# Holding a strand and its neighboring loop: a minibinder for tellurite methyltransferase

How does a small helical protein hold a surface that is part strand, part loop and part helix? This site on tellurite methyltransferase from Alphaproteobacteria mixes exposed backbone, charged side chains and hydrophobic groups. A binder has to cover the greasy parts while offering the polar ones something in return for the water they lose.

Here is the target: MTEALPYRSTPVFDQDTLPAALRTRHNTKAGVWGVIRVLEGELKLTYLAPPSELLLTPATPGLIEPQQPHFVTPMGKVAMRVDFYDQPLPLLRSLPPSPEQVEGSKNP

And here is our 78-residue starting binder: QSEKEMLESYLEALNKGDYSIVDLQAIVILALQMARKRGKTLEEGAGFSRKEFERMAKNPEKYIEKMKEWLKKELALQ

Every complex we discuss is a computed model, and every binding outcome is a prediction drawn from it. Each variant is made from the working design, the best so far, and compared with it.

## 1. Arg36→Lys

We begin with Arg36→Lys, which is predicted to boost binding. Neither side chain, here on the binder's second helix, keeps steady contact with the target. Elsewhere, binder Tyr10 loses touch with target Pro11, so the contacts don't explain the gain. Lys36 joins the working design.

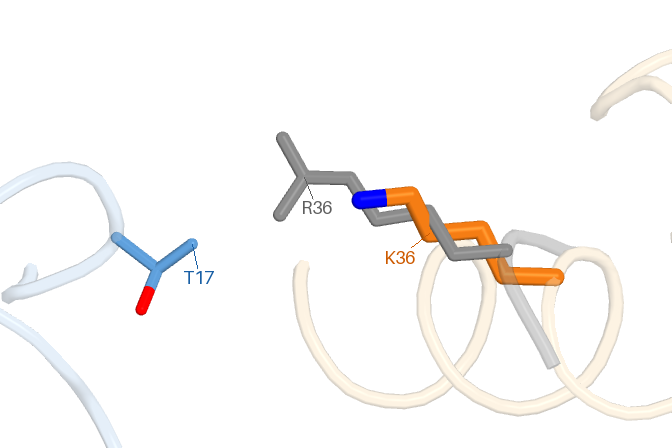
Arg36→Lys near target Thr17, with the old side chain in gray, the new one in orange and the target in blue. Only one of the repeated predictions is pictured each time, with dashes for its possible hydrogen bonds; the text counts only contacts that most of the models share.

## 2. Ala76→Lys

Ala76→Lys is predicted to be tolerated, with essentially no change in rank. This position lies on the binder's fifth helix, where neither alanine nor lysine engages the target. We keep alanine.

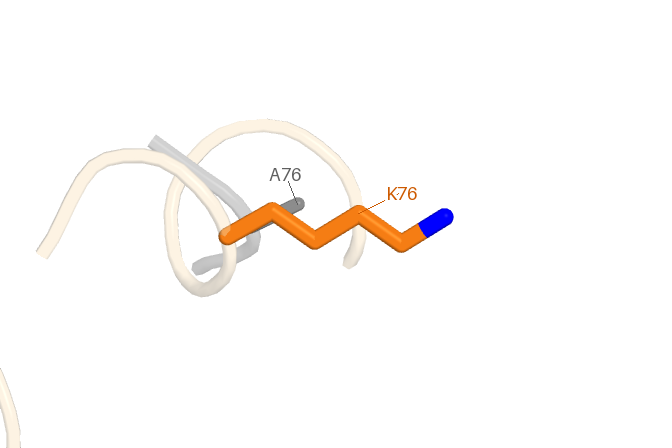
Ala76→Lys, with no target residue close enough to draw.

## 3. Val22→Leu + Val28→Pro

With Val22→Leu + Val28→Pro, both in the second helix, the design ranks better. Binder Val22 rests against target Leu22; the longer leucine also reaches target Phe13, Pro19 and Phe84. Position 28 has no lasting contact either way.

The surroundings adjust too. Binder Met6 meets target Ser9, binder Tyr10 hydrogen-bonds to that serine's backbone, and binder Ala26 meets target Phe13. Meanwhile, binder Tyr19 loses its backbone hydrogen bond to target Lys29, and binder Gln25 stops leaning on target Ala21. Broader hydrophobic coverage may explain the gain, but proline can reshape a helix, and we can't separate the effects. Both swaps carry forward.

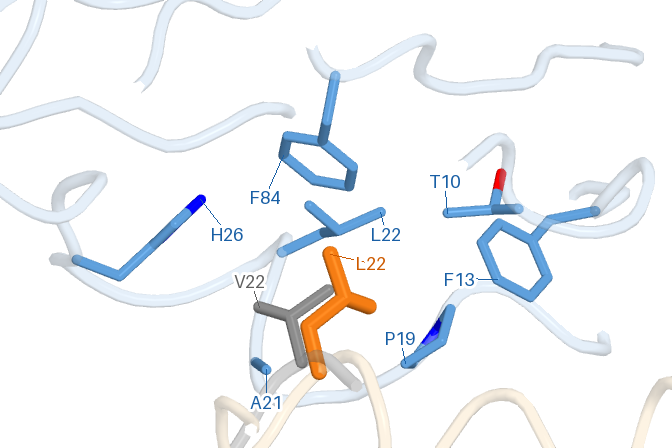
Val22→Leu among target residues including Phe13, Pro19, Leu22 and Phe84.

## 4. Ser9→Asp

Ser9→Asp is predicted to diminish binding. This serine, on the binder's first helix, hydrogen-bonds with target Arg8 and the backbone of target Tyr7. Aspartate only grazes them. Binder Tyr10 also trades its bond to the target's Ser9 backbone for contact with target Pro11. You might expect an acid to suit a nearby arginine, but serine's small size and ability to donate a hydrogen bond apparently fit better. Serine stays.

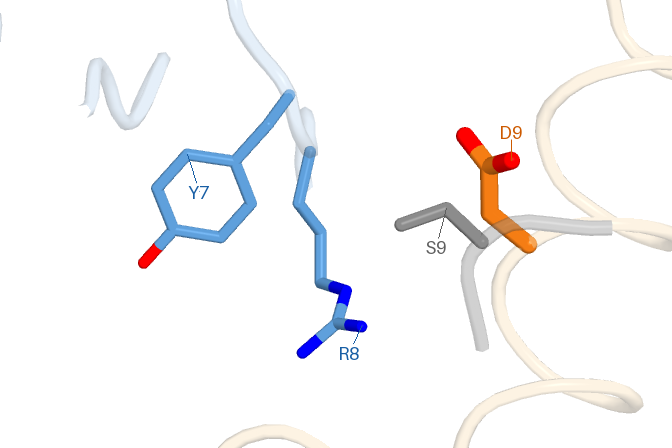
Ser9→Asp beside target Tyr7 and Arg8.

## 5. Asp23→Trp

Next comes Asp23→Trp, predicted to be severely damaging. From the second helix, aspartate forms a salt bridge with target Arg8. Tryptophan still lies against that arginine but cannot pair with its charge. Binder Met6 also loses target Ser9, and binder Leu22 loses target Phe13. The missing charge and extra bulk probably both contribute, and we retain aspartate.

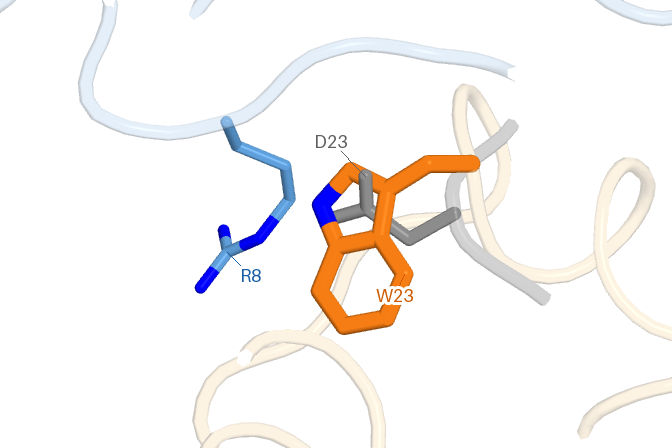
Asp23→Trp next to target Arg8.

## 6. Gln1→Leu

The Gln1→Leu variant ranks worse. At the binder's amino terminus, glutamine touches target Arg8 and hydrogen-bonds to the backbone of target Tyr7 and Ser9. Leucine settles against target Pro6 and Arg8, but those hydrogen bonds disappear. Exposed backbone seems to prefer a polar partner here, and glutamine remains.

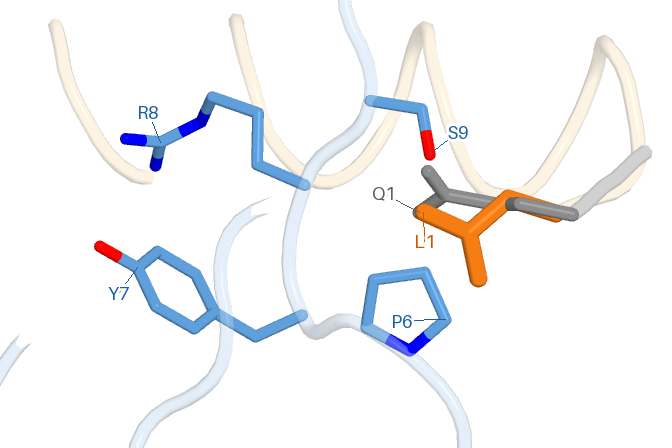
Gln1→Leu alongside target Pro6, Tyr7, Arg8 and Ser9.

## 7. Gln1→Trp + Tyr10→Arg + Gln25→Ser

Together, Gln1→Trp + Tyr10→Arg + Gln25→Ser are predicted to diminish binding sharply. The binder can't be placed reliably, so we can reason only from the old contacts. Each original residue hydrogen-bonds to target backbone: Gln1 at target Tyr7 and Ser9, Tyr10 at target Ser9, and Gln25 at target Ala21. Disrupting those bonds could be costly, as could bringing another positive charge toward target Arg8. No single swap can be blamed, and none is kept.

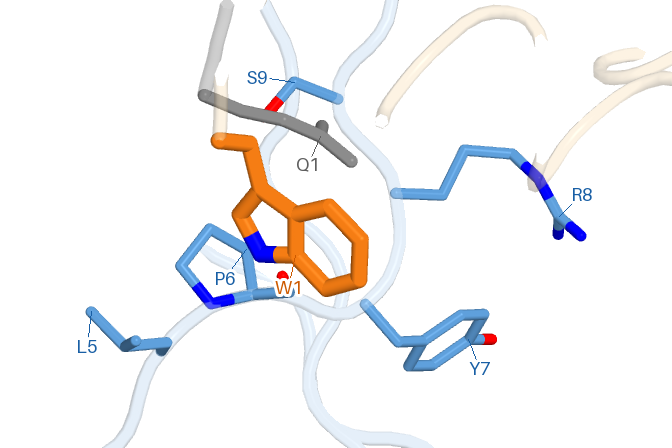
Gln1→Trp, laid onto the earlier design's pose, with target residues Leu5 through Ser9.

## 8. Leu22→Val + Gln25→Glu

Leu22→Val + Gln25→Glu ranks far worse, with no dependable bound arrangement. Valine shortens the binder's reach into the hydrophobic patch, although the starting design docks with valine there. That casts suspicion on position 25, where glutamine lies against target Pro19 and bonds to the target's Ala21 backbone. Glutamate adds a charge and lacks the amide's hydrogen-bond donor. This remains an inference, and we drop both swaps.

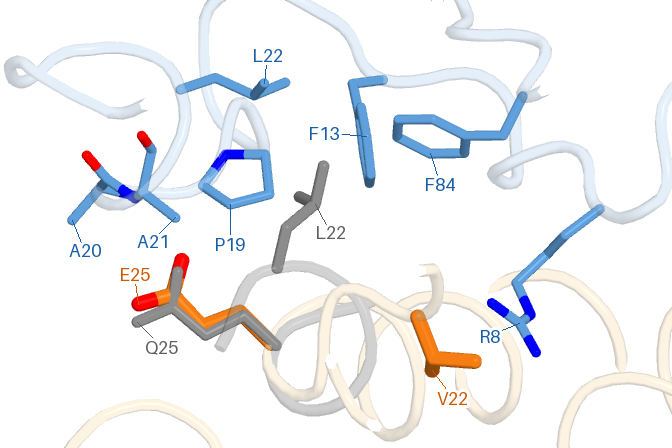
Leu22→Val + Gln25→Glu, overlaid on the earlier pose, near target Phe13, Pro19, Ala21 and Leu22.

## 9. Ile29→Val

For Ile29→Val, the ranking stays about level. Isoleucine, on the second helix, sits against target Phe13 and Thr17. Valine keeps both neighbors and also touches target Pro11, suggesting that either branched hydrophobic side chain can cover this loop. The working design keeps isoleucine.

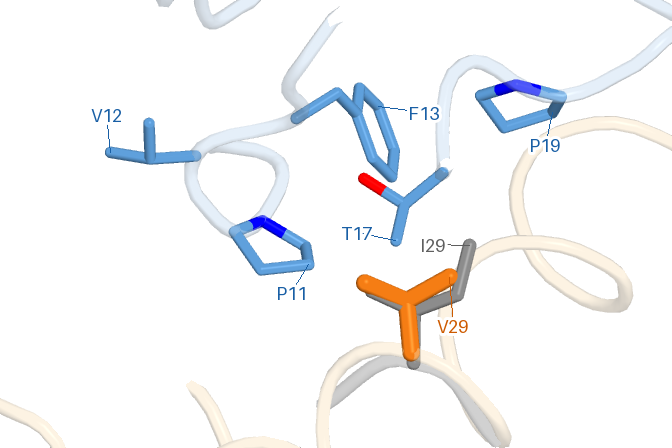
Ile29→Val facing target Pro11, Val12, Phe13, Thr17 and Pro19.

## 10. Leu22→Ile

Leu22→Ile is predicted to be highly damaging. Leucine nestles among target Phe13, Pro19, Leu22 and Phe84, whereas its isomer yields no trustworthy placement. Isoleucine branches closer to the backbone, but so does valine, which can dock here. Perhaps early branching combined with the extra carbon fits poorly; the contacts can't settle it. Leucine stays for the next comparison.

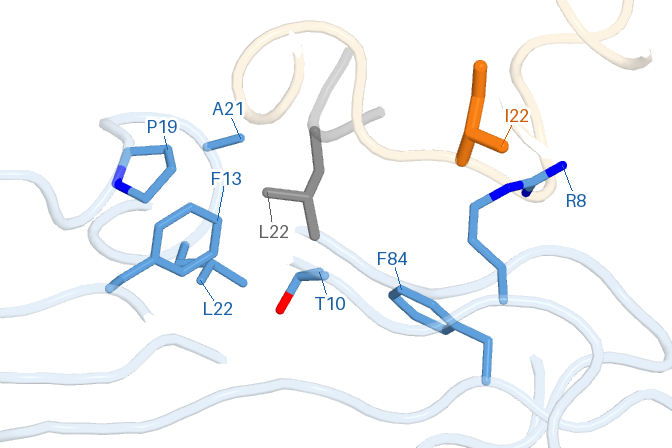
Leu22→Ile, superimposed on the earlier pose, amid target Phe13, Pro19, Leu22 and Phe84.

## 11. Tyr10→Phe + Leu30→Val + Gln33→Ala

Now take Tyr10→Phe + Leu30→Val + Gln33→Ala, which ranks much worse. Each swap trims something. Binder Tyr10, which bonds to the target's Ser9 backbone, loses its hydroxyl. Binder Leu30, which covers target Pro11, gets shorter. Binder Gln33, which bonds to the target's Val12 backbone, loses its amide. The resulting complex is too uncertain to show which loss matters, and we leave the set behind.

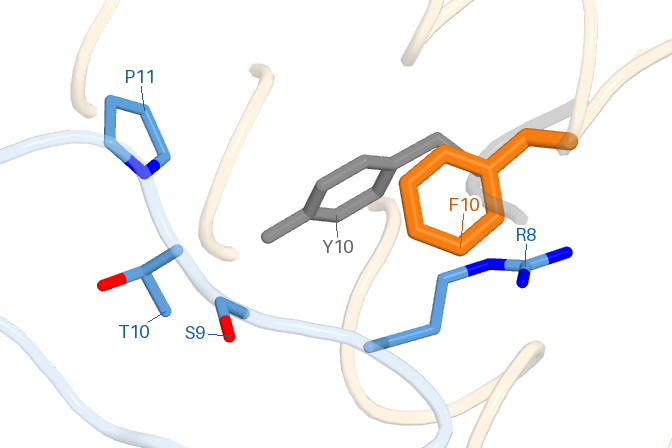
Tyr10→Phe with target Arg8, Ser9, Thr10 and Pro11.

## 12. Met6→Gln + Ala13→Arg

The first-helix pair Met6→Gln + Ala13→Arg is predicted to be tolerated, without a net gain. Methionine lies along target Ser9, Thr10 and Pro11; glutamine instead hydrogen-bonds to the backbone of target Ser9 and Thr10. Where alanine only brushes target Arg8, arginine presses against it, bringing like charges together. Binder Ser9 also loses its hydrogen bonds to target Tyr7 and Arg8. Gains and losses may cancel, and neither swap is adopted.

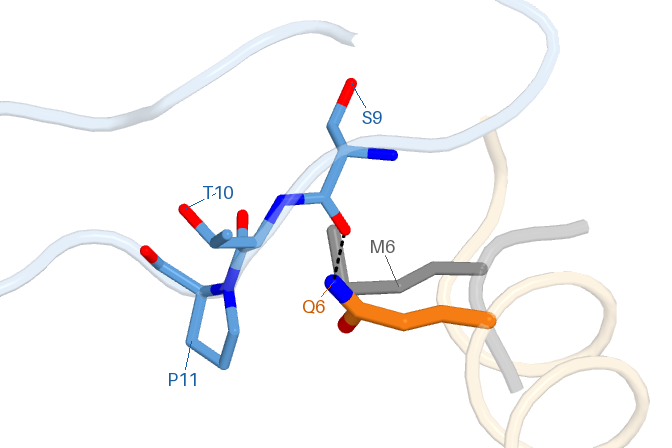
Met6→Gln beside target Ser9, Thr10 and Pro11.

## 13. Asp23→Glu + Leu30→Tyr

Asp23→Glu + Leu30→Tyr is predicted to diminish binding greatly. Glutamate preserves the salt bridge to target Arg8 and reaches target Phe84, while tyrosine still covers target Pro11. Binder Leu22 gains target Thr10, but binder Ala26 loses target Phe13. The larger ring might disturb the second helix's fit, though these contacts hardly explain so large a drop. The working design is unchanged.

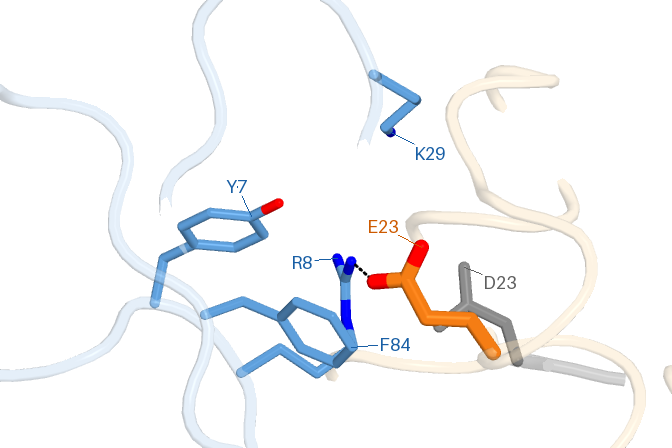
Asp23→Glu among target Tyr7, Arg8, Lys29 and Phe84.

## 14. Gln1→Ser + Met6→Leu + Ala13→Pro

Combining Gln1→Ser + Met6→Leu + Ala13→Pro is predicted to be very damaging. No convincing docked structure emerges. Serine may be too short for glutamine's bonds to the target strand, leucine may fit poorly where methionine follows target Ser9 through Pro11, and proline may distort the first helix. We can't distinguish these possibilities, and we keep none of the swaps.

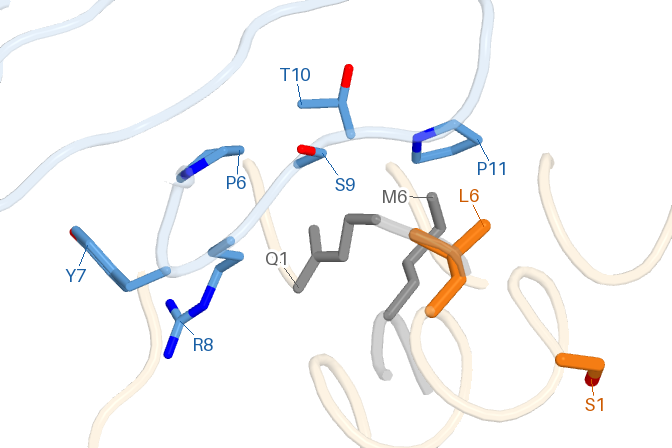
Gln1→Ser + Met6→Leu, placed on the earlier pose, along target residues Pro6 through Pro11.

## 15. Leu22→Val + Asp23→Glu + Met34→Ile

Leu22→Val + Asp23→Glu + Met34→Ile, all on the second helix, is predicted to be advantageous. Valine retains only target Leu22 from the hydrophobic patch. Glutamate keeps the salt bridge to target Arg8 and picks up target Phe84. Position 34 has no stable contact before or after. Binder Met6 loses target Ser9, and binder Ser9 loses its bond to the target's Tyr7 backbone.

Glutamate's extra reach may compensate for the smaller valine, but no swap earns the credit alone. Its presence here does make Tyr30 the likelier problem in variant 13. All three swaps enter the working design.

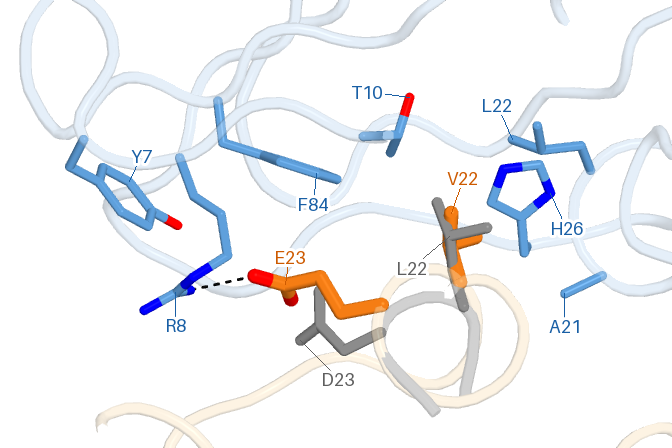
Leu22→Val + Asp23→Glu near target residues including Arg8, Leu22 and Phe84.

## 16. Tyr10→Met + Leu30→Val

With Tyr10→Met + Leu30→Val, the binder ranks far worse, and its position on the target is unresolved. Methionine lacks the ring and hydroxyl of tyrosine, which lies against target Arg8 and bonds to the target's Ser9 backbone. Valine may fall short of target Pro11. Variant 11 also changes both positions, so their roles remain entangled. Neither swap is retained.

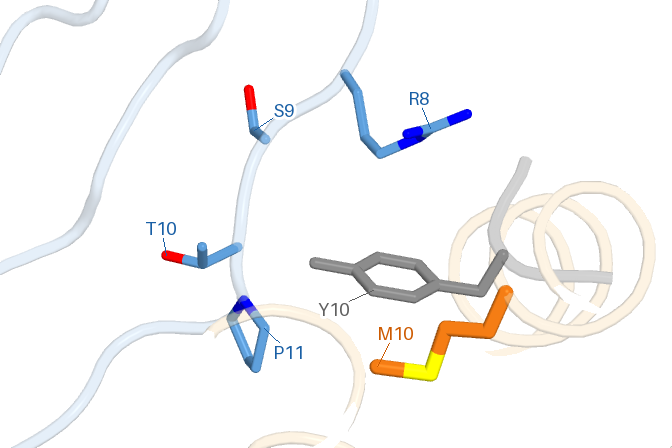
Tyr10→Met facing target Arg8, Ser9, Thr10 and Pro11.

## What this target wants from a binder

The best design overall is variant 15, which ranks far better than the start and differs from it by Asp23→Glu + Val28→Pro + Met34→Ile + Arg36→Lys.

Here is its sequence: QSEKEMLESYLEALNKGDYSIVELQAIPILALQIAKKRGKTLEEGAGFSRKEFERMAKNPEKYIEKMKEWLKKELALQ

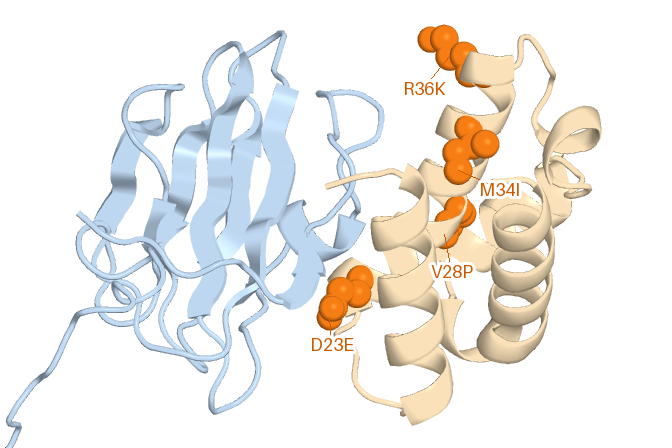
The whole final complex, with the target in pale blue, the binder in pale orange and side chains that differ from the start as orange spheres.

First, the predictions favor an acid at binder position 23, paired with target Arg8; glutamate also reaches target Phe84. Binder Asp18 forms another salt bridge, to target Lys29, though no variant tests it.

Second, they favor neutral hydrogen-bonding side chains. Single swaps support binder Gln1 and Ser9 along the target strand, although Gln1 is not among the final design's steady contacts. Binder Tyr10, Gln25 and Gln33 all bond to target backbone, but the case for keeping them comes from combined swaps.

Third, they favor modest hydrophobic side chains on the second helix: valine or leucine at 22, depending on the accompanying swaps, isoleucine or valine at 29, and probably leucine at 30. Binder Met6, Ile21 and Ala26 complete the nonpolar surface. Pro28, Ile34 and Lys36 belong to the best binder without steadily touching the target.

Finally, the predictions argue against leucine at binder position 1, aspartate at 9, isoleucine at 22 and tryptophan at 23, and against replacing several of the target backbone's hydrogen-bond partners at once.